# Antibody edits at the surface of toxin RelE2

A tryptophan near the C-terminus was the only aromatic residue at this site on RelE2, a toxin from Pseudomonadota. The rest mixed hydrophobic, polar and charged side chains. All structures and binding outcomes here came from computational prediction, and none was measured.

Target sequence: MRLGLEWKPMSLVDREKIMDYIARGNPQAAALLDDAFEKAAERACERPDMYKVGRINGTREVVVRPNYVLIYQVNGTTLEVLRILHAAQQWSLTE

Starting antibody Fv: VH: QVQLVQSGAEVKKPGASVKVSCKAFGYTFTQYFIHWVRQAPGQGLEWVGWIDPDDGNTNYAQKFQGRVTMTRDTSISTAYMELSRLRSDDTAVYYCARPDVIELGFQIWGQGTMVTVSS VL: DIQMTQSPSSVSASVGDRVTIACRASESIIKYLNWYQQRPGKAPQLLIYAADYLGSGVPSRFSGSGSGTDFTLTINSLQPEDFATYYCQQTEVDARTFGGGTKLEIK

The two are predicted to dock like this:
Amino acid sequence: MRLGLEWKPMSLVDREKIMDYIARGNPQAAALLDDAFEKAAERACERPDMYKVGRINGTREVVVRPNYVLIYQVNGTTLEVLRILHAAQQWSLTE
Amino acid sequence: QVQLVQSGAEVKKPGASVKVSCKAFGYTFTQYFIHWVRQAPGQGLEWVGWIDPDDGNTNYAQKFQGRVTMTRDTSISTAYMELSRLRSDDTAVYYCARPDVIELGFQIWGQGTMVTVSS
Amino acid sequence: DIQMTQSPSSVSASVGDRVTIACRASESIIKYLNWYQQRPGKAPQLLIYAADYLGSGVPSRFSGSGSGTDFTLTINSLQPEDFATYYCQQTEVDARTFGGGTKLEIK
């Protein structure tokens, strides 16, 4: 059964930051990437156990082209997107 | 229970160095950065830097560049902050804290280590 | 480094009052802004994250607002336990700078 989708507060702030950064140089590329984030989250709702176990305990990670990582967890029947980070970005968490 | 336990109070003379320890309990030490924050008596909070316990990488506030060294020992889940060439205005409580990657808040703090620098 | 400026540095108020505390960043931090409460002799505790979301267990009389460079913490109907020092902190970059603090005292 497909899970419901929820974007937690910090993931929305992350989306805004990424869009602001990219839209300065290429607004169309920013829109396509943001749509890719939404589509990746929707695919995870269909197959929540398909993606790599995350660095944060209880989470999983979806790689979104070219270098973004969408971090999510499952809470009951809801998939919660927690963060979107750049793959090269130093995280508050390690490996 | 997740907690950070720090070493005891230190009294030092100007020009000396101090090394404060922070031992982690109840979680995988290498999975979270450790941040250091200090607070002089009656003053505000001041960010000192962070260490990535997995690879030992660090980032220091510009004010402390050249005087602070952060290290860790993963075998005993302990982070360290060493501050050299101490002066009287380094007198403060030094905290270690673990950030939350979700809210980016420091929700787990050590109890603090008082460092007093006096002649 | 991003500079965080808090005002006022102190406030005297009575139980039941409404208090507003301001925080300004030297450059846009979007909503990467946390508020902390610190009681004397204790470590700070997270109050607000993402500029306007309550931390776990935080009473609804606390609220945050703002985006970009200007942020506000509001405490409605002050309680005796609210007399403490409040700090804002930017979390947009790794150098997690704090504001200078606002001490809230009983009048």

Binder residues are marked HC (heavy chain) or LC (light chain), and unmarked residues belong to the target. Numbering runs sequentially along each chain and follows no antibody scheme. A script chose the edits, and each variant was built on and compared with the best design so far, called the incumbent.

## Trial 1

LC Tyr32→Phe was paired with LC Tyr49→Pro. The first tyrosine, in CDR-L1, lay against Met10, Val13 and Lys17 and hydrogen-bonded to Asp14. The second, in the framework, covered Pro9 and Met10.

The predicted effect was strongly negative, and no reliable pose emerged. Phenylalanine lacks the hydrogen-bonding hydroxyl and proline can distort a strand, so either edit could have been responsible.

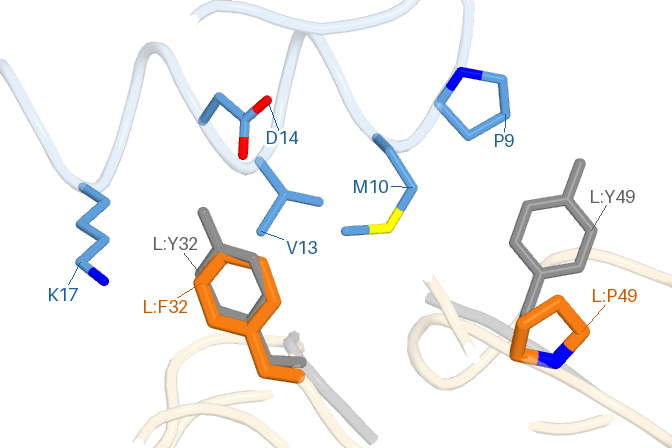
LC Tyr32→Phe and LC Tyr49→Pro are laid onto the earlier pose, with old side chains gray, new ones orange, and target residues including Pro9, Met10 and Asp14 blue. The close-ups each come from a single predicted structure, whose polar contacts are dashed; the text counts only contacts that most of the models share.

## Trial 2

Two histidines entered CDR-L1 through LC Ile30→His and LC Tyr32→His. The isoleucine had rested on Glu16 and Lys17, along the same target helix as the tyrosine.

The pair had a large negative predicted effect. The antibody could not be placed confidently, perhaps because small polar rings covered that helix poorly.

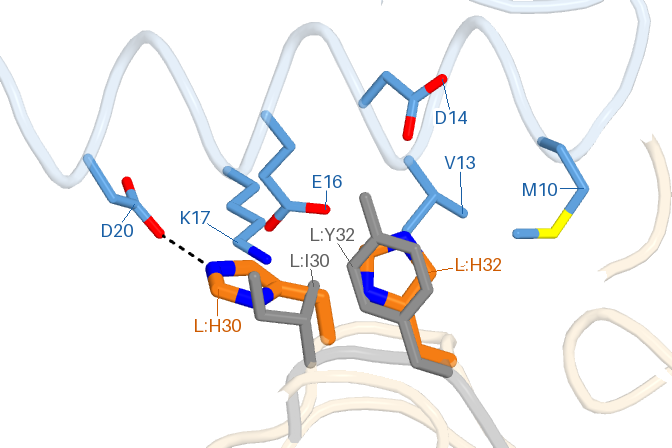
LC Ile30→His and LC Tyr32→His appear with Met10, Asp14, Glu16 and Lys17.

## Trial 3

HC Tyr32→Val replaced a CDR-H1 ring that touched Leu93, while LC Ile30→Gln replaced the side chain on Glu16 and Lys17.

The prediction was sharply negative. No dependable pose was available to explain it, though lost hydrophobic contact on either chain was plausible.

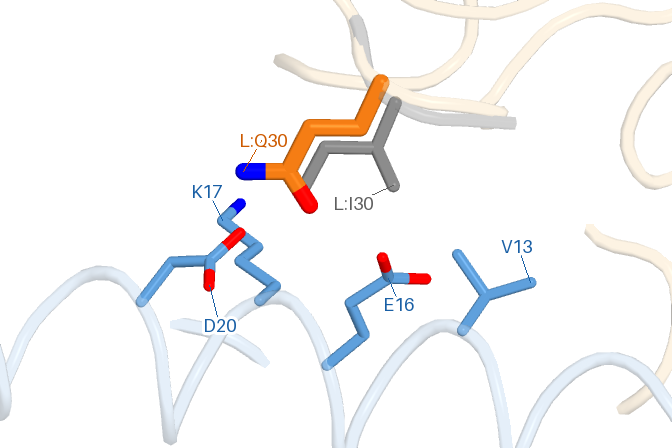
LC Ile30→Gln is shown beside Val13, Glu16, Lys17 and Asp20.

## Trial 4

HC Tyr32→His came with LC Glu92→Tyr in CDR-L3. The old residues had, respectively, touched Leu93 and formed a salt bridge with Lys17.

The predicted effect was strongly positive, and the variant became the incumbent. HC His32 now met Ile56, and LC Tyr92 lay against Lys17. Arg55 gained hydrogen bonds from the backbones of HC Thr30 and HC Gln31, plus contact with HC Phe33. This closer engagement of the Arg55 loop probably helped, although neither edit could be credited alone.

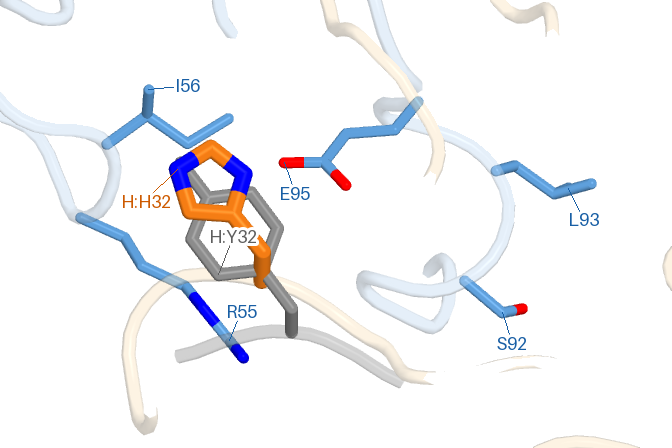
HC Tyr32→His is drawn with Arg55, Ile56, Leu93 and Glu95.

## Trial 5

The edits were HC Gln31→His and LC Tyr32→Ile. The glutamine had touched and hydrogen-bonded to Arg55. The tyrosine still covered the helix and now bonded to both the side chain and backbone of Asp14.

A large negative effect was predicted, with no trustworthy pose. Isoleucine cannot supply the bonds to Asp14, and the histidine may also have disturbed the hold on Arg55.

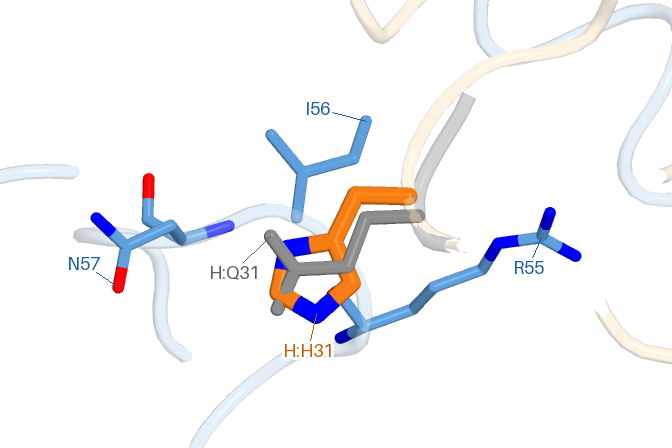
HC Gln31→His is overlaid on the earlier pose near Arg55, Ile56 and Asn57.

## Trial 6

A single edit, HC Leu104→Arg, changed a CDR-H3 residue that sat against Met10 and Arg83.

Its predicted effect was strongly negative. The arginine kept both contacts but brought positive charge close to Arg83, making repulsion the likely cause. HC Phe33 traded Arg55 and Trp91 for Glu95, and the HC Gln31 backbone lost its bond to Arg55.

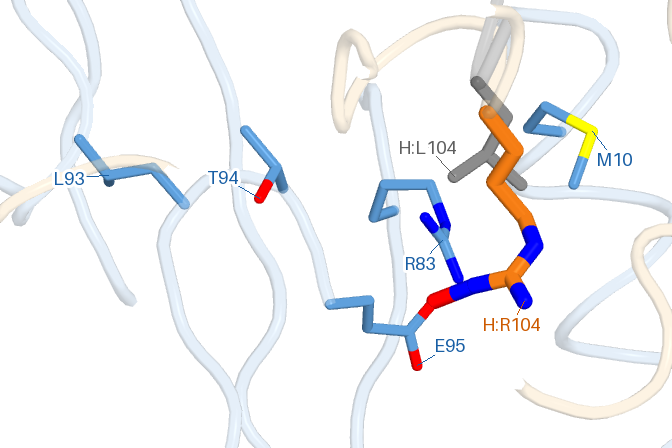
HC Leu104→Arg appears with Met10, Arg83 and Glu95.

## Trial 7

HC Pro99→His altered a CDR-H3 position with no consistent target contact. Alongside it, LC Tyr32→Asp removed the ring that spanned Met10, Val13, Asp14 and Lys17.

Together they were heavily negative in the prediction, which gave no reliable complex. A short carboxylate near Asp14 would probably be repelled, though replacing proline might also have reshaped CDR-H3.

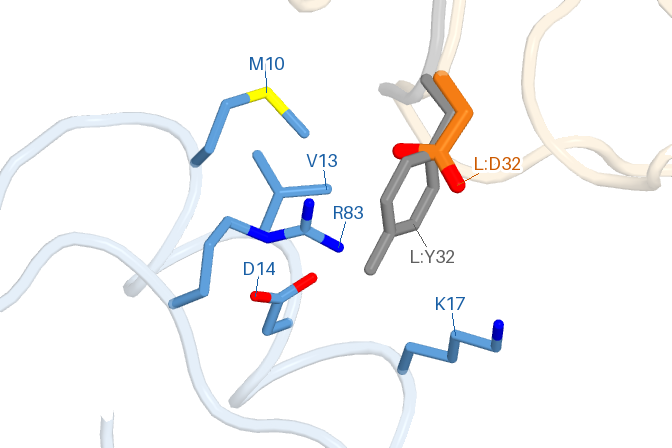
LC Tyr32→Asp is placed on the earlier pose among Met10, Val13, Asp14 and Lys17.

## Trial 8

HC Ile102→Thr changed a CDR-H3 contact with Leu82, and LC Tyr92→Phe changed the ring against Lys17.

The predicted effect was negative. Threonine only grazed Met10 and Leu82, whereas phenylalanine stayed on Lys17. LC Tyr32 also lost its bond to the Asp14 backbone. Thinner hydrophobic packing at Leu82 was a plausible cause, but the edits were not separated.

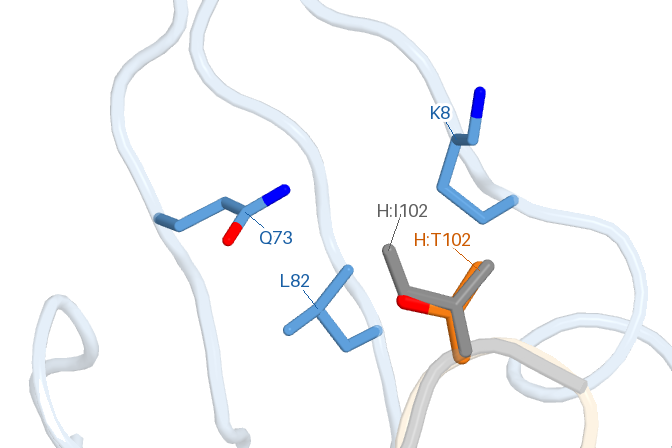
HC Ile102→Thr is shown near Lys8, Gln73 and Leu82.

## Trial 9

HC Pro99→Asn was combined with HC Leu104→Lys. The proline had no regular partner on the target, while the leucine contacted Met10 and Arg83.

This combination had a negative predicted effect. Asparagine found no steady partner either, and HC Phe33 lost Arg55. Lysine kept Met10 but put its charge near Arg83, suggesting the same repulsion as with arginine.

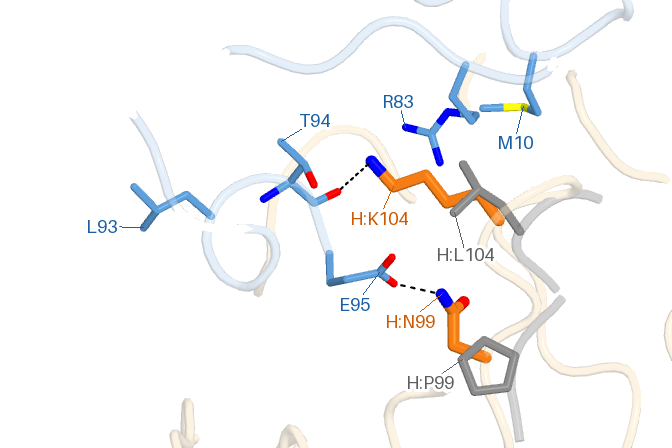
HC Leu104→Lys and HC Pro99→Asn are drawn with Met10, Arg83 and Glu95.

## Trial 10

HC Phe33→Trp enlarged the CDR-H1 ring that contacted Arg55, Trp91 and Ser92.

The prediction came out negative. The new ring bonded to the Ser92 backbone and touched Ser92, Leu93 and Glu95. However, the CDR-H1 backbone bonds to Arg55 disappeared, LC Tyr32 lost its bond to the Asp14 backbone, and LC Asp94 approached the like-charged Glu95. The larger ring seemed to gain local contacts at the expense of the wider fit.

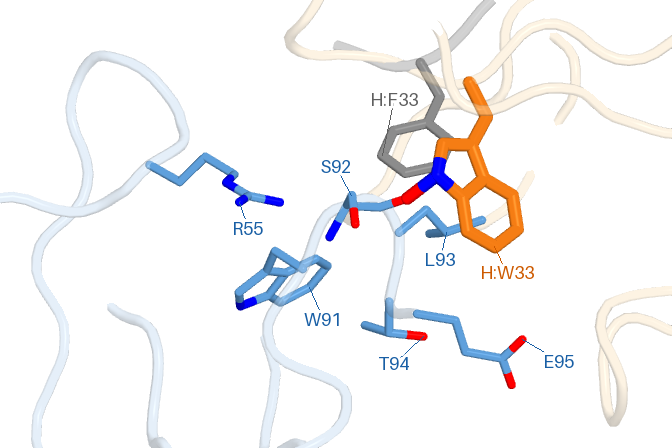
HC Phe33→Trp appears among Arg55, Trp91, Ser92, Leu93 and Glu95.

## Trial 11

HC Asp52→Glu lengthened the CDR-H2 side chain that formed a salt bridge with Arg55.

The predicted effect was large and negative. Glutamate lost the bridge and merely brushed Gln90, while HC Thr30 and HC Gln31 lost their hydrogen bonds with Arg55. Since the charge was unchanged, this network apparently depended on exactly where the carboxylate sat.

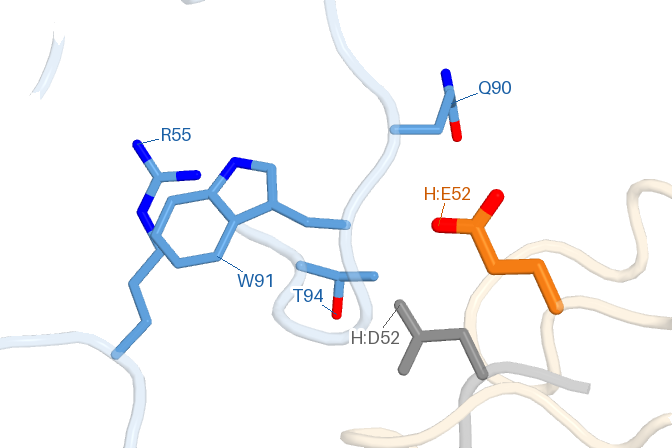
HC Asp52→Glu is shown with Arg55, Gln90, Trp91 and Thr94.

## Trial 12

LC Tyr32→Leu and LC Tyr49→Met replaced two rings that between them contacted Pro9, Met10, Val13, Asp14 and Lys17.

A strongly negative prediction followed, and the pose was uncertain. Hydrophobicity alone appeared insufficient at one or both positions.

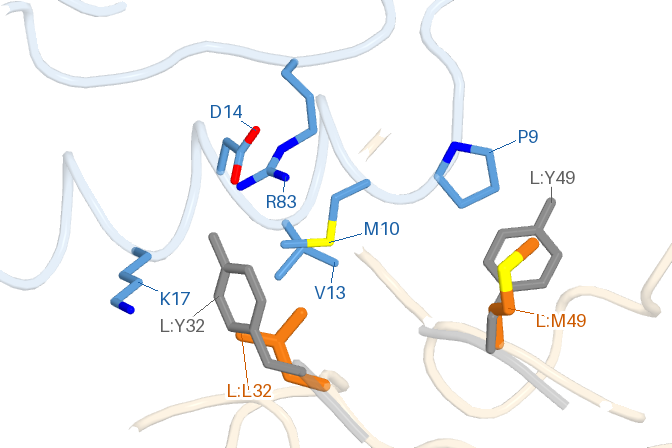
LC Tyr32→Leu and LC Tyr49→Met are superimposed on the earlier pose beside Pro9, Met10, Val13 and Asp14.

## Trial 13

HC Glu103→Thr removed a charge from a CDR-H3 position that had no persistent target contact.

The predicted effect was positive, and the edit joined the incumbent. Threonine made only glancing contact with Met10, while the HC Phe33 backbone gained a hydrogen bond to Glu95. The threonine's own contacts did not explain the gain. Shedding an unpaired negative charge may have eased the approach of the target's acidic C-terminus.

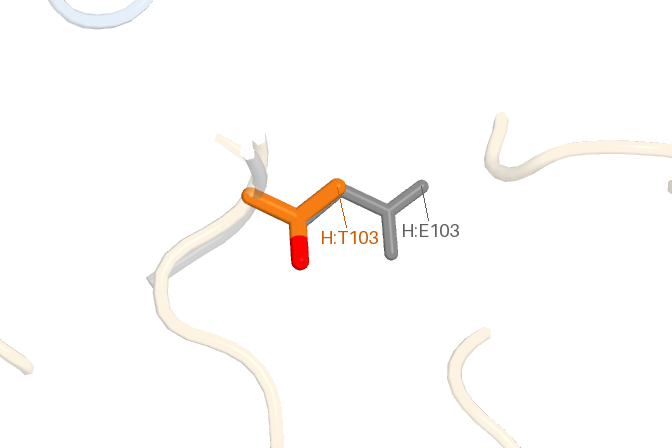
HC Glu103→Thr is shown with no target residue near enough to draw.

## Trial 14

HC Asp52→Arg reversed the charge paired with Arg55, and LC Tyr92→Val shrank the side chain on Lys17.

The effect was predicted to be strongly negative. The pose shifted, the new arginine had no stable contact, and the CDR-H1 hydrogen bonds with Arg55 vanished. The LC Val92 backbone bonded to Lys17, and CDR-H3 gained contacts with Leu82 and Arg83. Losing the Arg55 network probably outweighed these gains, though the valine could have added to the damage.

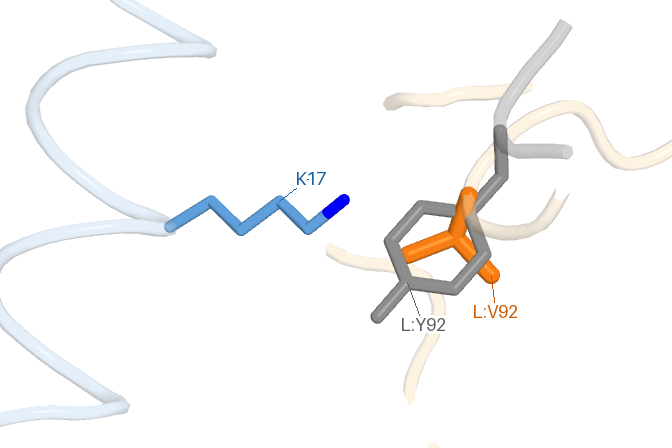
LC Tyr92→Val is drawn next to Lys17.

## Trial 15

HC Val101→Ile enlarged a CDR-H3 residue lying on Ile56 and Leu82. LC Tyr53→His changed the CDR-L2 ring over Pro9.

With a positive predicted effect, this variant became the incumbent. Isoleucine kept both contacts and also reached Arg83 and Thr94, while histidine stayed on Pro9. Fuller packing by the extra carbon was a reasonable explanation, but the gain belonged to the pair.

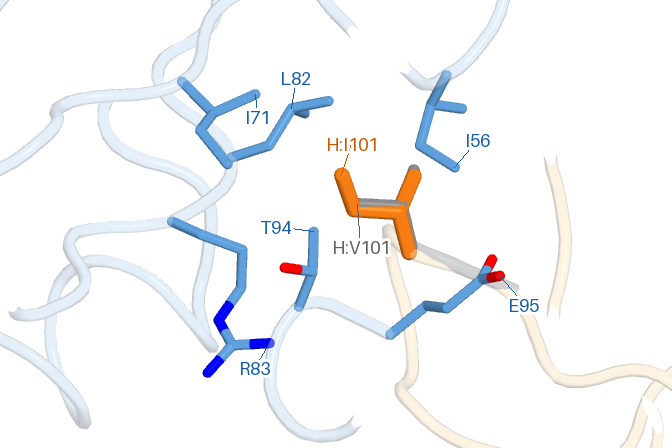
HC Val101→Ile appears among Ile56, Leu82, Arg83 and Thr94.

## Trial 16

HC Leu104→Asn replaced a side chain that by then touched Met10, Arg83 and Glu95. LC Tyr92→Glu restored the starting residue opposite Lys17.

The predicted effect was roughly neutral, so the incumbent stayed. Asparagine kept Met10 and hydrogen-bonded to Arg83. Glutamate regained the Lys17 salt bridge and added a backbone bond, and contacts around Glu95 rearranged. Both positions seemed to accept suitable polar residues, although opposing effects could have cancelled.

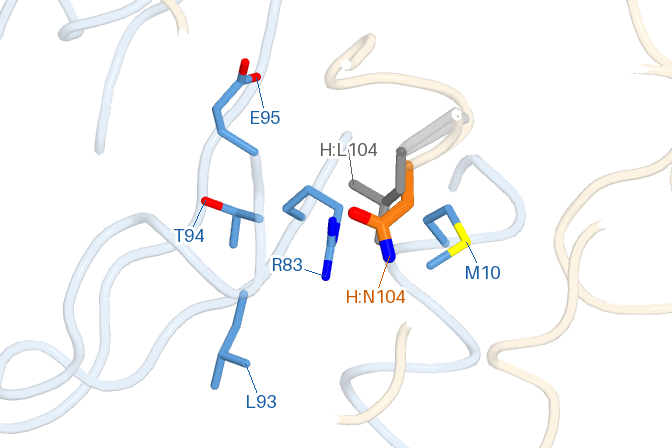
HC Leu104→Asn is shown beside Met10, Arg83 and Glu95.

## Trial 17

LC Tyr32→Val, made alone, removed the ring that covered Met10, Val13 and Lys17 and bonded to Asp14.

The predicted effect was strongly negative, leaving no credible pose. Valine presumably lacked both the reach and the hydroxyl needed there. This suggested that losing the tyrosine had also contributed in the paired trials that replaced it.

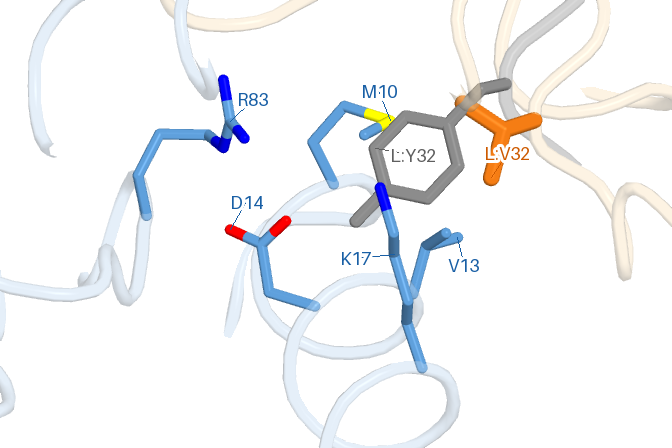
LC Tyr32→Val is drawn with Met10, Val13, Asp14 and Lys17.

## The resulting design

The best design overall came from trial 15. It carried HC Tyr32→His, HC Val101→Ile, HC Glu103→Thr, LC Tyr53→His and LC Glu92→Tyr. Relative to the start, their combined predicted effect was strongly positive, and the interface was modelled with confidence.

Final sequences: VH: QVQLVQSGAEVKKPGASVKVSCKAFGYTFTQHFIHWVRQAPGQGLEWVGWIDPDDGNTNYAQKFQGRVTMTRDTSISTAYMELSRLRSDDTAVYYCARPDIITLGFQIWGQGTMVTVSS VL: DIQMTQSPSSVSASVGDRVTIACRASESIIKYLNWYQQRPGKAPQLLIYAADHLGSGVPSRFSGSGSGTDFTLTINSLQPEDFATYYCQQTYVDARTFGGGTKLEIK

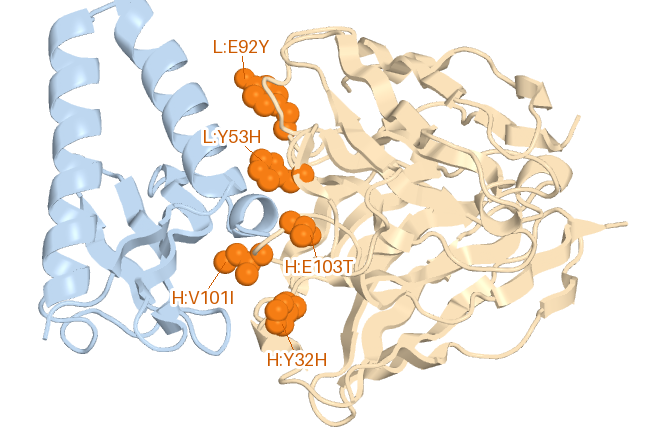
The whole final complex shows the target in pale blue and the binder in pale orange, with side chains that differ from the start as orange spheres.

## What the predictions favored

On the helix from Pro9 to Lys17, the predictions favored tyrosine at LC 32, with a ring for packing and a hydroxyl for Asp14. Every variant without it fared far worse, though only valine was tested alone. LC Ile30 and LC Tyr49 also seemed worth keeping, but were changed only in pairs. LC 92 appeared more permissive, meeting Lys17 with a ring or a carboxylate.

Around Arg55, they favored the short aspartate at HC 52, supported by backbone hydrogen bonds from HC Thr30 and HC Gln31. Phenylalanine at HC 33 linked Arg55 to Trp91, and the best design had histidine at HC 32, contacting Ile56 and Glu95.

Over Leu82 and Arg83, they favored an uncharged stretch of CDR-H3: isoleucines at HC 101 and HC 102, both supported by paired edits, threonine at HC 103, and leucine or possibly asparagine at HC 104.

For predicted binding, the changes to avoid were replacing LC Tyr32, lengthening HC Asp52 or reversing its charge, enlarging HC Phe33 to tryptophan, and placing a positive charge at HC 104 beside Arg83.